Client: The target is the DNA mismatch repair protein MutT from Bacillota: MERFLMAAAVIRDGDRVVLVQNRWAIGTFWSLPGGRIEPGEAAVDAVVREVREETGLQVRPGDLAYVLETFNRELNYQFLYLVFPAQVEGGALRAPEADEFTVDARWVPVDEIPRYMTWPVYRDTLLQYLGGDGRRYRLNRDAGLKPPQ

The starting nanobody, numbered sequentially along its chain, is: DVQLVESGGGLVHPGGSLRLSCAASGRTEVIDATGWFRQAPGKDREFVAAIRRIYNETYYADSVQGRFTISRDNDKNSVYLQMNSLKPEDTAVYYCAAGRKGLYRRSDARAAYWGRGTQVTVSS

This is the structural model for those sequences.
Amino acid sequence: MERFLMAAAVIRDGDRVVLVQNRWAIGTFWSLPGGRIEPGEAAVDAVVREVREETGLQVRPGDLAYVLETFNRELNYQFLYLVFPAQVEGGALRAPEADEFTVDARWVPVDEIPRYMTWPVYRDTLLQYLGGDGRRYRLNRDAGLKPPQ
Amino acid sequence: DVQLVESGGGLVHPGGSLRLSCAASGRTEVIDATGWFRQAPGKDREFVAAIRRIYNETYYADSVQGRFTISRDNDKNSVYLQMNSLKPEDTAVYYCAAGRKGLYRRSDARAAYWGRGTQVTVSS
């Protein structure tokens, strides 16, 4: 089973959050900005790096928002997402030209998140956090990996 | 530290096939993507194909789409390039490359590790 350690950011401005659009071979989908934590890299440093690469923003991560663990039984993958709130300290929102997998980045109103994020486990966990749910750990034993059409 | 070793190059007639192999050793856990670039004499190095660790996603240059197939064997830390329907314009030195994020665009800027290359010659 291949395992992926992921870090992601909840970047908030009032009632809006930053989402990014990914264009992968398996499909196009919206998510929180983030990506793989590289070997030897701290999760908070991965947040700073990935957010800059995907959005152009410079951020300061806060304390942990939540952890989401997911499995895909068909492809034999395990994902562990460490999600951090992050405050903007600089930069301007843009999809960076050097990141081939990220094609857009937007401030999205919280009530519009379901129009963008279509994978229920990722969407619902984010909405629960934003709505004040105190649960920090979530597990989905078979979340699927394909974006919904 | 990562080492990449190519094999499988050679001379073949037009329409023929070859299979290139790239064996990785060392700290291979740092690799996110592995792929192939090629350089013909007097030309710039160009992207051929890449495979990402996540979902085994594959990417191809337009010039090889449908003729070449990239694959990965996780147990052997190896990546393969099956080259079918070879043309004289495929003649080049083929380099295995590996990087932390993305290799599939026109630039080799993200490659951290390179093999020494293997010659592929397509000639009558």

Consultant: Every structure and outcome here is a computational prediction, with no laboratory measurement behind it.

Client: The binder's Tyr55, in CDR2, nestles among the target's Trp24, Ile26, Leu75, Tyr77, Phe79 and Leu145, with a backbone hydrogen bond to Tyr77. Weaker or stronger with Y55R?

Consultant: Far weaker, by prediction, so the starting design remains the incumbent. The mutant has no reliable placement, probably because a flexible, charged arginine suits this hydrophobic pocket poorly.

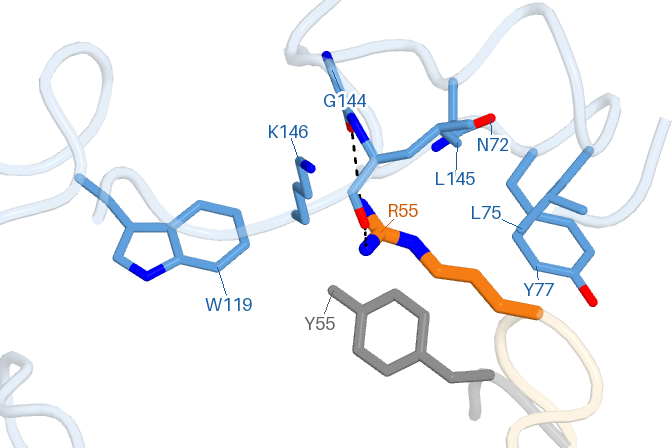
Y55R near the target's Leu75, Tyr77 and Trp119, with the old side chain gray, the new one orange and target residues blue. These views use one predicted model apiece and draw its polar contacts as dashes; the description keeps to bonds found in a majority of the models.

Client: Is Y55N, in that same pocket, a neutral change?

Consultant: No, it is predicted to be detrimental and is dropped. Its position is uncertain too; small, polar asparagine presumably cannot replace the ring's broad packing surface.

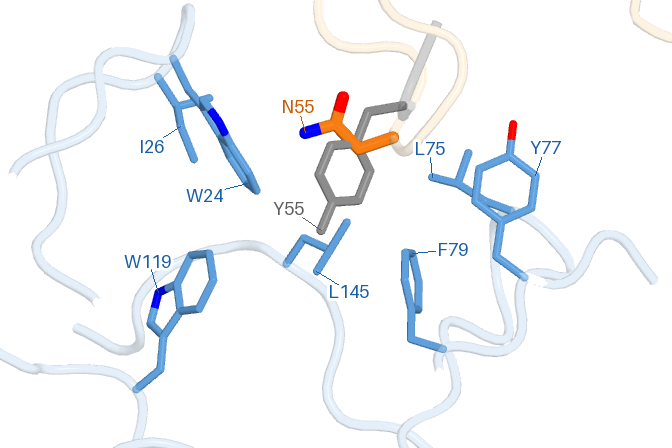
Y55N among the target's Trp24, Tyr77 and Phe79.

Client: The binder's Ile31, in CDR1, grazes the target's Arg36. Its Tyr104, in CDR3, rests against Glu100 and Phe101 and hydrogen-bonds to Glu100's backbone. Does the I31T, Y104V mutant hold on more tightly?

Consultant: Seemingly not; its predicted grip stays similar, and the incumbent stands. Thr31 gains a backbone hydrogen bond to Arg36, while Val104 keeps only the Phe101 contact. Gains and losses may cancel, or these side chains may matter little.

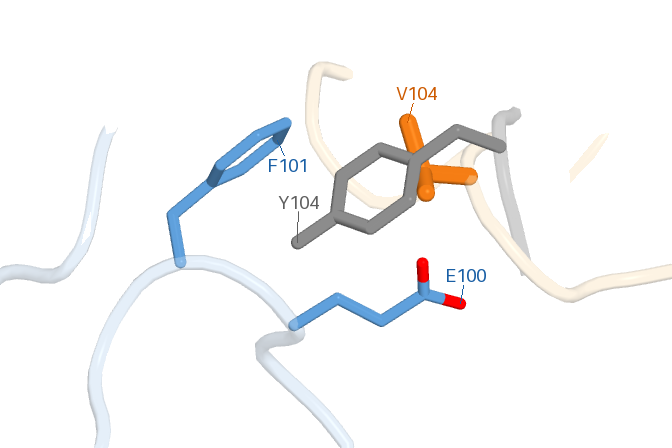
Y104V beside the target's Glu100 and Phe101.

Client: Would you expect Y55V with R106Y to help engagement? The binder's Tyr55 fills the pocket, while its Arg106, in CDR3, only brushes the target's Glu100.

Consultant: No, they should hinder it greatly and are discarded. No dependable arrangement emerges. Valine is probably too short for the pocket, though R106Y could share the blame.

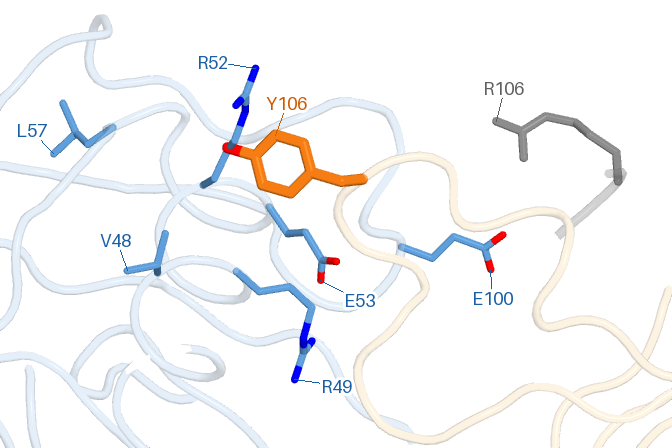
R106Y, with the mutant laid onto the earlier design's pose, near the target's Arg49, Glu53 and Glu100.

Client: Y55L replaces the pocket tyrosine, and R110M replaces a CDR3 arginine hydrogen-bonded to the target's Ala98 backbone. Does this mutant bind less or more avidly than the incumbent?

Consultant: Less avidly, as modelled, so neither mutation stays. The placement is again doubtful. Hydrophobicity alone may not satisfy the pocket, but R110M clouds that inference.

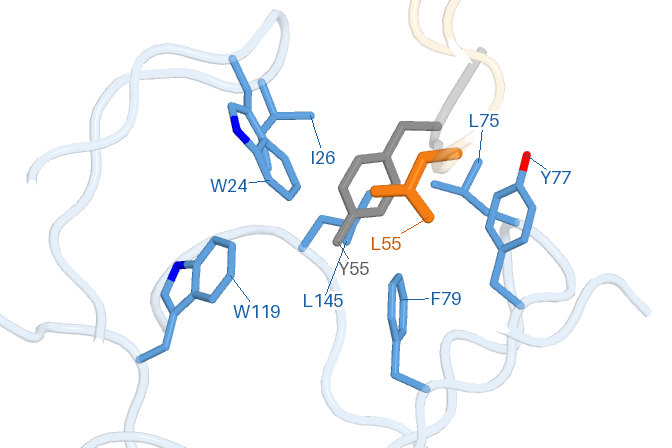
Y55L among the target's Trp24, Ile26 and Phe79.

Client: Weaker or stronger with I31L and R110Y? The binder's Ile31 skims the target's Arg36, and its Arg110 has that bond to Ala98.

Consultant: Neither, in the prediction, so the incumbent holds. Leu31 still skims Arg36, and Tyr110 hardly reaches Ala98. That hydrogen bond looks dispensable, although a new backbone bond from the binder's Arg106 to Glu100 may compensate.

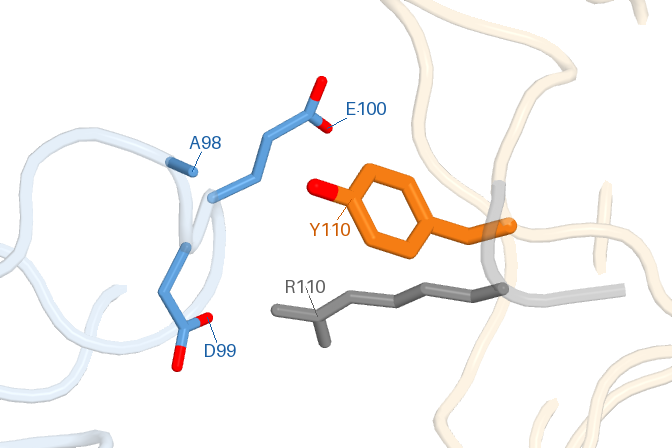
R110Y near the target's Ala98, Asp99 and Glu100.

Client: The binder's Val30, in CDR1, leans on the target's Pro39. Its Glu57, in CDR2, lies along Trp24, Ala25 and Ile26, hydrogen-bonding to the backbone of the latter two. Is V30A with E57L neutral?

Consultant: No, the pair is computed to be detrimental and is set aside. The complex is too uncertain to read, but leucine's side chain cannot accept hydrogen bonds and alanine offers less packing. Either could matter.

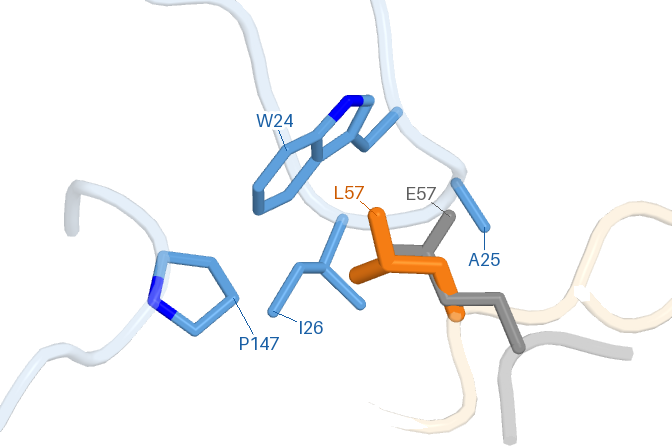
E57L beside the target's Trp24, Ala25 and Ile26.

Client: The binder's Ile31 and CDR3 Gly102 make only glancing contact with the target's Arg36 and Phe101, respectively. Does the I31G, G102R mutant hold on more tightly?

Consultant: Seemingly not; its predicted grip loosens, and it is passed over. With no trustworthy placement, contacts cannot explain this. Adding and removing glycines might disturb the loops' shapes.

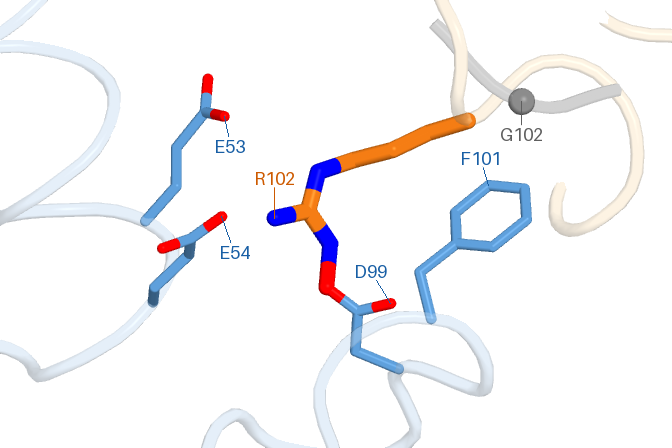
G102R near the target's Glu53, Asp99 and Phe101.

Client: The binder's Arg52, in CDR2, lies against the target's Phe101. Would you expect R52M to help?

Consultant: No, it should hinder engagement, so arginine stays. The mutant's position is unresolved. Perhaps arginine's flat, charged tip suits the aromatic ring in a way methionine cannot.

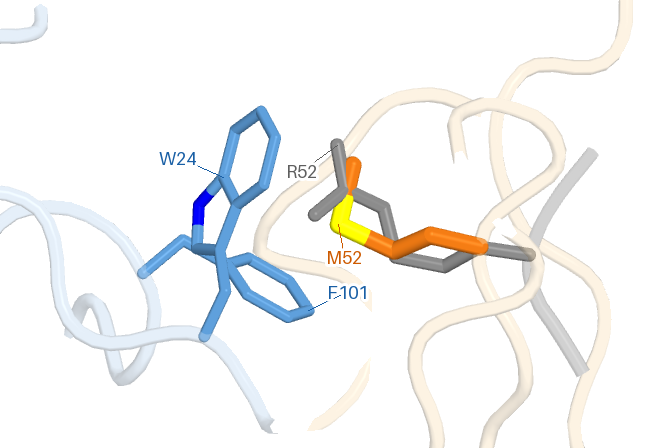
R52M beside the target's Trp24 and Phe101.

Client: The binder's Glu57 bonds to the target's Ala25 and Ile26 backbone, and its Tyr104 contacts Glu100 and Phe101. Does E57D with Y104N bind less or more avidly?

Consultant: More avidly, by prediction, making this the incumbent. Asp57 keeps those hydrogen bonds, Asn104 rests on Glu100, and the binder's Tyr55 now reaches the target's Trp119. The shorter acid may seat CDR2 better, but neither mutation can claim the credit alone.

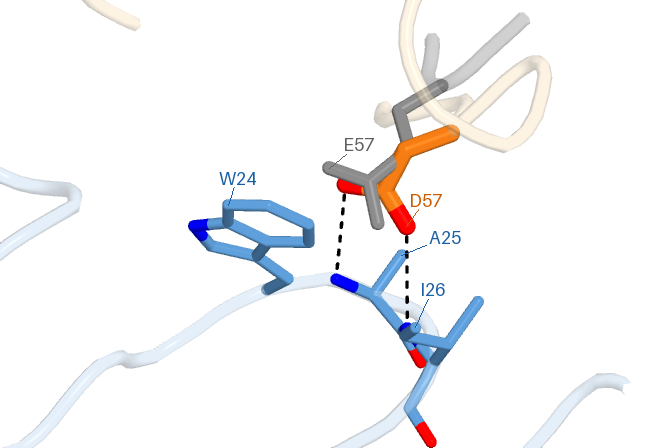
E57D beside the target's Trp24, Ala25 and Ile26.

Client: The binder's Ile54, in CDR2, now touches the target's Met6, Trp24 and Phe79, while its Asp57 holds the Ala25 and Ile26 backbone. Weaker or stronger with I54L and D57E?

Consultant: Weaker, as computed, so both are dropped. Leu54 trades Met6 for Phe4, Glu57 loses the backbone bonds, and Tyr55 leaves Trp119. That fits a preference for aspartate, though leucine's different branching may also shift the loop.

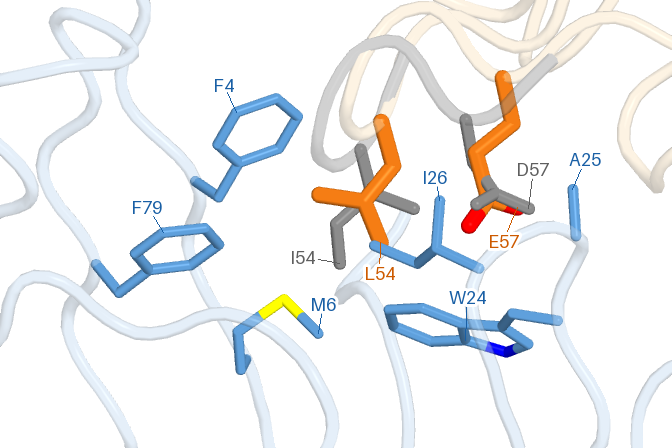
I54L and D57E near the target's Phe4, Trp24, Ala25 and Phe79.

Client: The binder's Arg53, in CDR2, forms a salt bridge with the target's Glu2, touches Phe4, bonds through backbone to Tyr77 and sits near the like-charged Arg36. Its Arg110 now pairs with Asp99. Is R53M with R110Y neutral?

Consultant: No, it is predicted to be detrimental, and both arginines stay. Met53 retains the Phe4 and Tyr77 contacts, but both salt bridges vanish. Their loss plausibly outweighs any relief from repulsion.

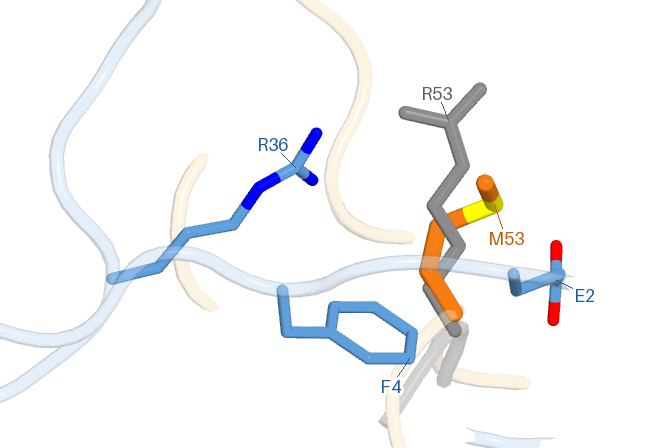
R53M near the target's Glu2, Phe4 and Arg36.

Client: The binder's Tyr59, in CDR2, rests on the target's Phe101. Does the Y59R mutant hold on more tightly?

Consultant: Seemingly yes; its predicted grip improves, and it becomes the incumbent. Arg59 keeps the Phe101 contact and adds hydrogen bonds to the backbone of the target's Arg23 and Glu100. Its reach and multiple donors probably let it bridge those segments.

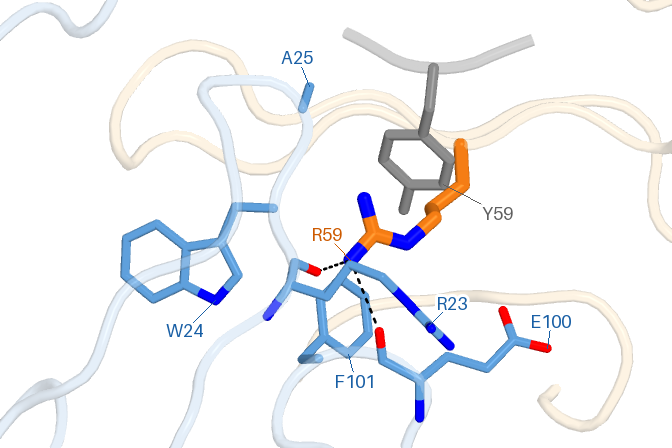
Y59R among the target's Arg23, Glu100 and Phe101.

Client: The binder's Glu29, in CDR1, now only brushes the target's Arg36 and Pro39, and its Ala111, in CDR3, has no consistent contact. Would you expect E29D with A111V to help?

Consultant: Yes, they should help, and both join the incumbent. Asp29 makes a backbone hydrogen bond to Arg36, while Val111 stays clear of the target. Either might steady a loop; the contacts do not settle which.

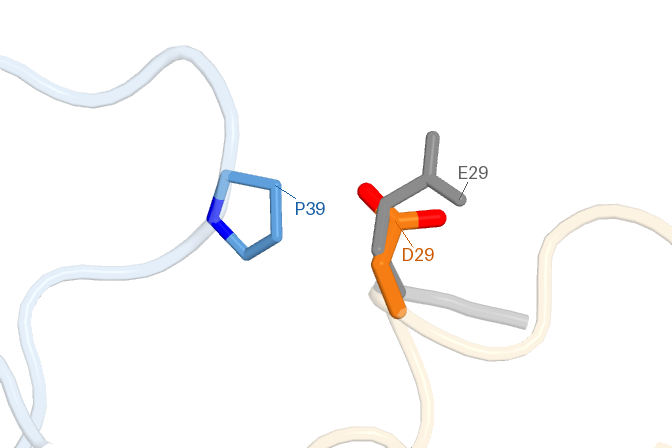
E29D near the target's Pro39.

Client: The binder's Asp29 has that bond to the target's Arg36, and its Arg59 links Arg23, Glu100 and Phe101. Does D29L with R59Y bind less or more avidly?

Consultant: Far less avidly, as modelled, so the incumbent stays. Leu29 keeps the backbone bond, but Tyr59 retains only Phe101, and the binder's Asp32 loses its salt bridge to Arg36. Undoing Y59R probably explains part of the drop; D29L may add to it.

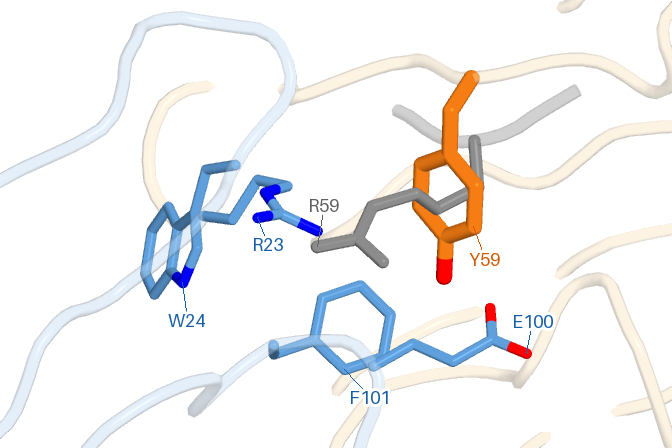
R59Y among the target's Arg23, Glu100 and Phe101.

Client: The binder's Tyr55 contacts the target's Trp24, Ile26, Leu75, Tyr77 and Phe79, and its Leu103, in CDR3, grazes Phe101. Weaker or stronger with Y55H and L103F?

Consultant: Far weaker, by prediction, so both are discarded. His55 keeps its aromatic neighbors but loses Ile26 and Leu75, while Phe103 still only grazes Phe101. The smaller, more polar ring likely underfills the pocket, though L103F is not tested alone.

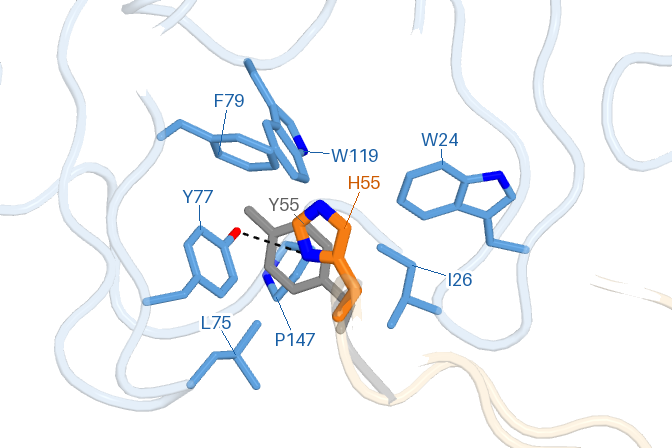
Y55H among the target's Trp24, Ile26, Leu75, Tyr77 and Phe79.

Client: Which design comes out best?

Consultant: The one carrying E29D, E57D, Y59R, Y104N and A111V, predicted to bind far better than the start, with a confidently modelled interface: DVQLVESGGGLVHPGGSLRLSCAASGRTDVIDATGWFRQAPGKDREFVAAIRRIYNDTRYADSVQGRFTISRDNDKNSVYLQMNSLKPEDTAVYYCAAGRKGLNRRSDARVAYWGRGTQVTVSS

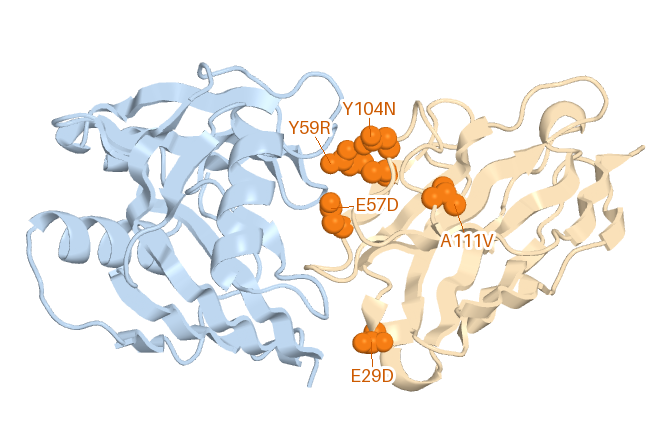
The final complex, with the target pale blue, the binder pale orange and side chains that differ from the start as orange spheres.

Client: What does this target want from a binder?

Consultant: The predictions favor an interface centered on CDR2. The binder's Tyr55 supplies a large aromatic ring for the target's pocket around Trp24, Tyr77 and Phe79, with hydrophobic Ile54 alongside. Binder position 57 appears to prefer a short acid facing the target's Ala25 backbone. Arginine is favored at binder positions 52 and 59, against the target's Phe101, with Arg59 also bonding to nearby backbone, and tentatively at 53.

Around this core, the binder's Asp29 and Asp32 meet the target's Arg36, while its Arg72, Lys101, Arg105 and Arg110 pair with the target's Glu2, Glu53, Glu100 and Asp99, respectively. Binder positions 31 and 104 look more tolerant, although glycine at 31 is suspect. The predictions argue against smaller or charged replacements for Tyr55, and against swapping CDR2's charged residues for hydrophobic ones.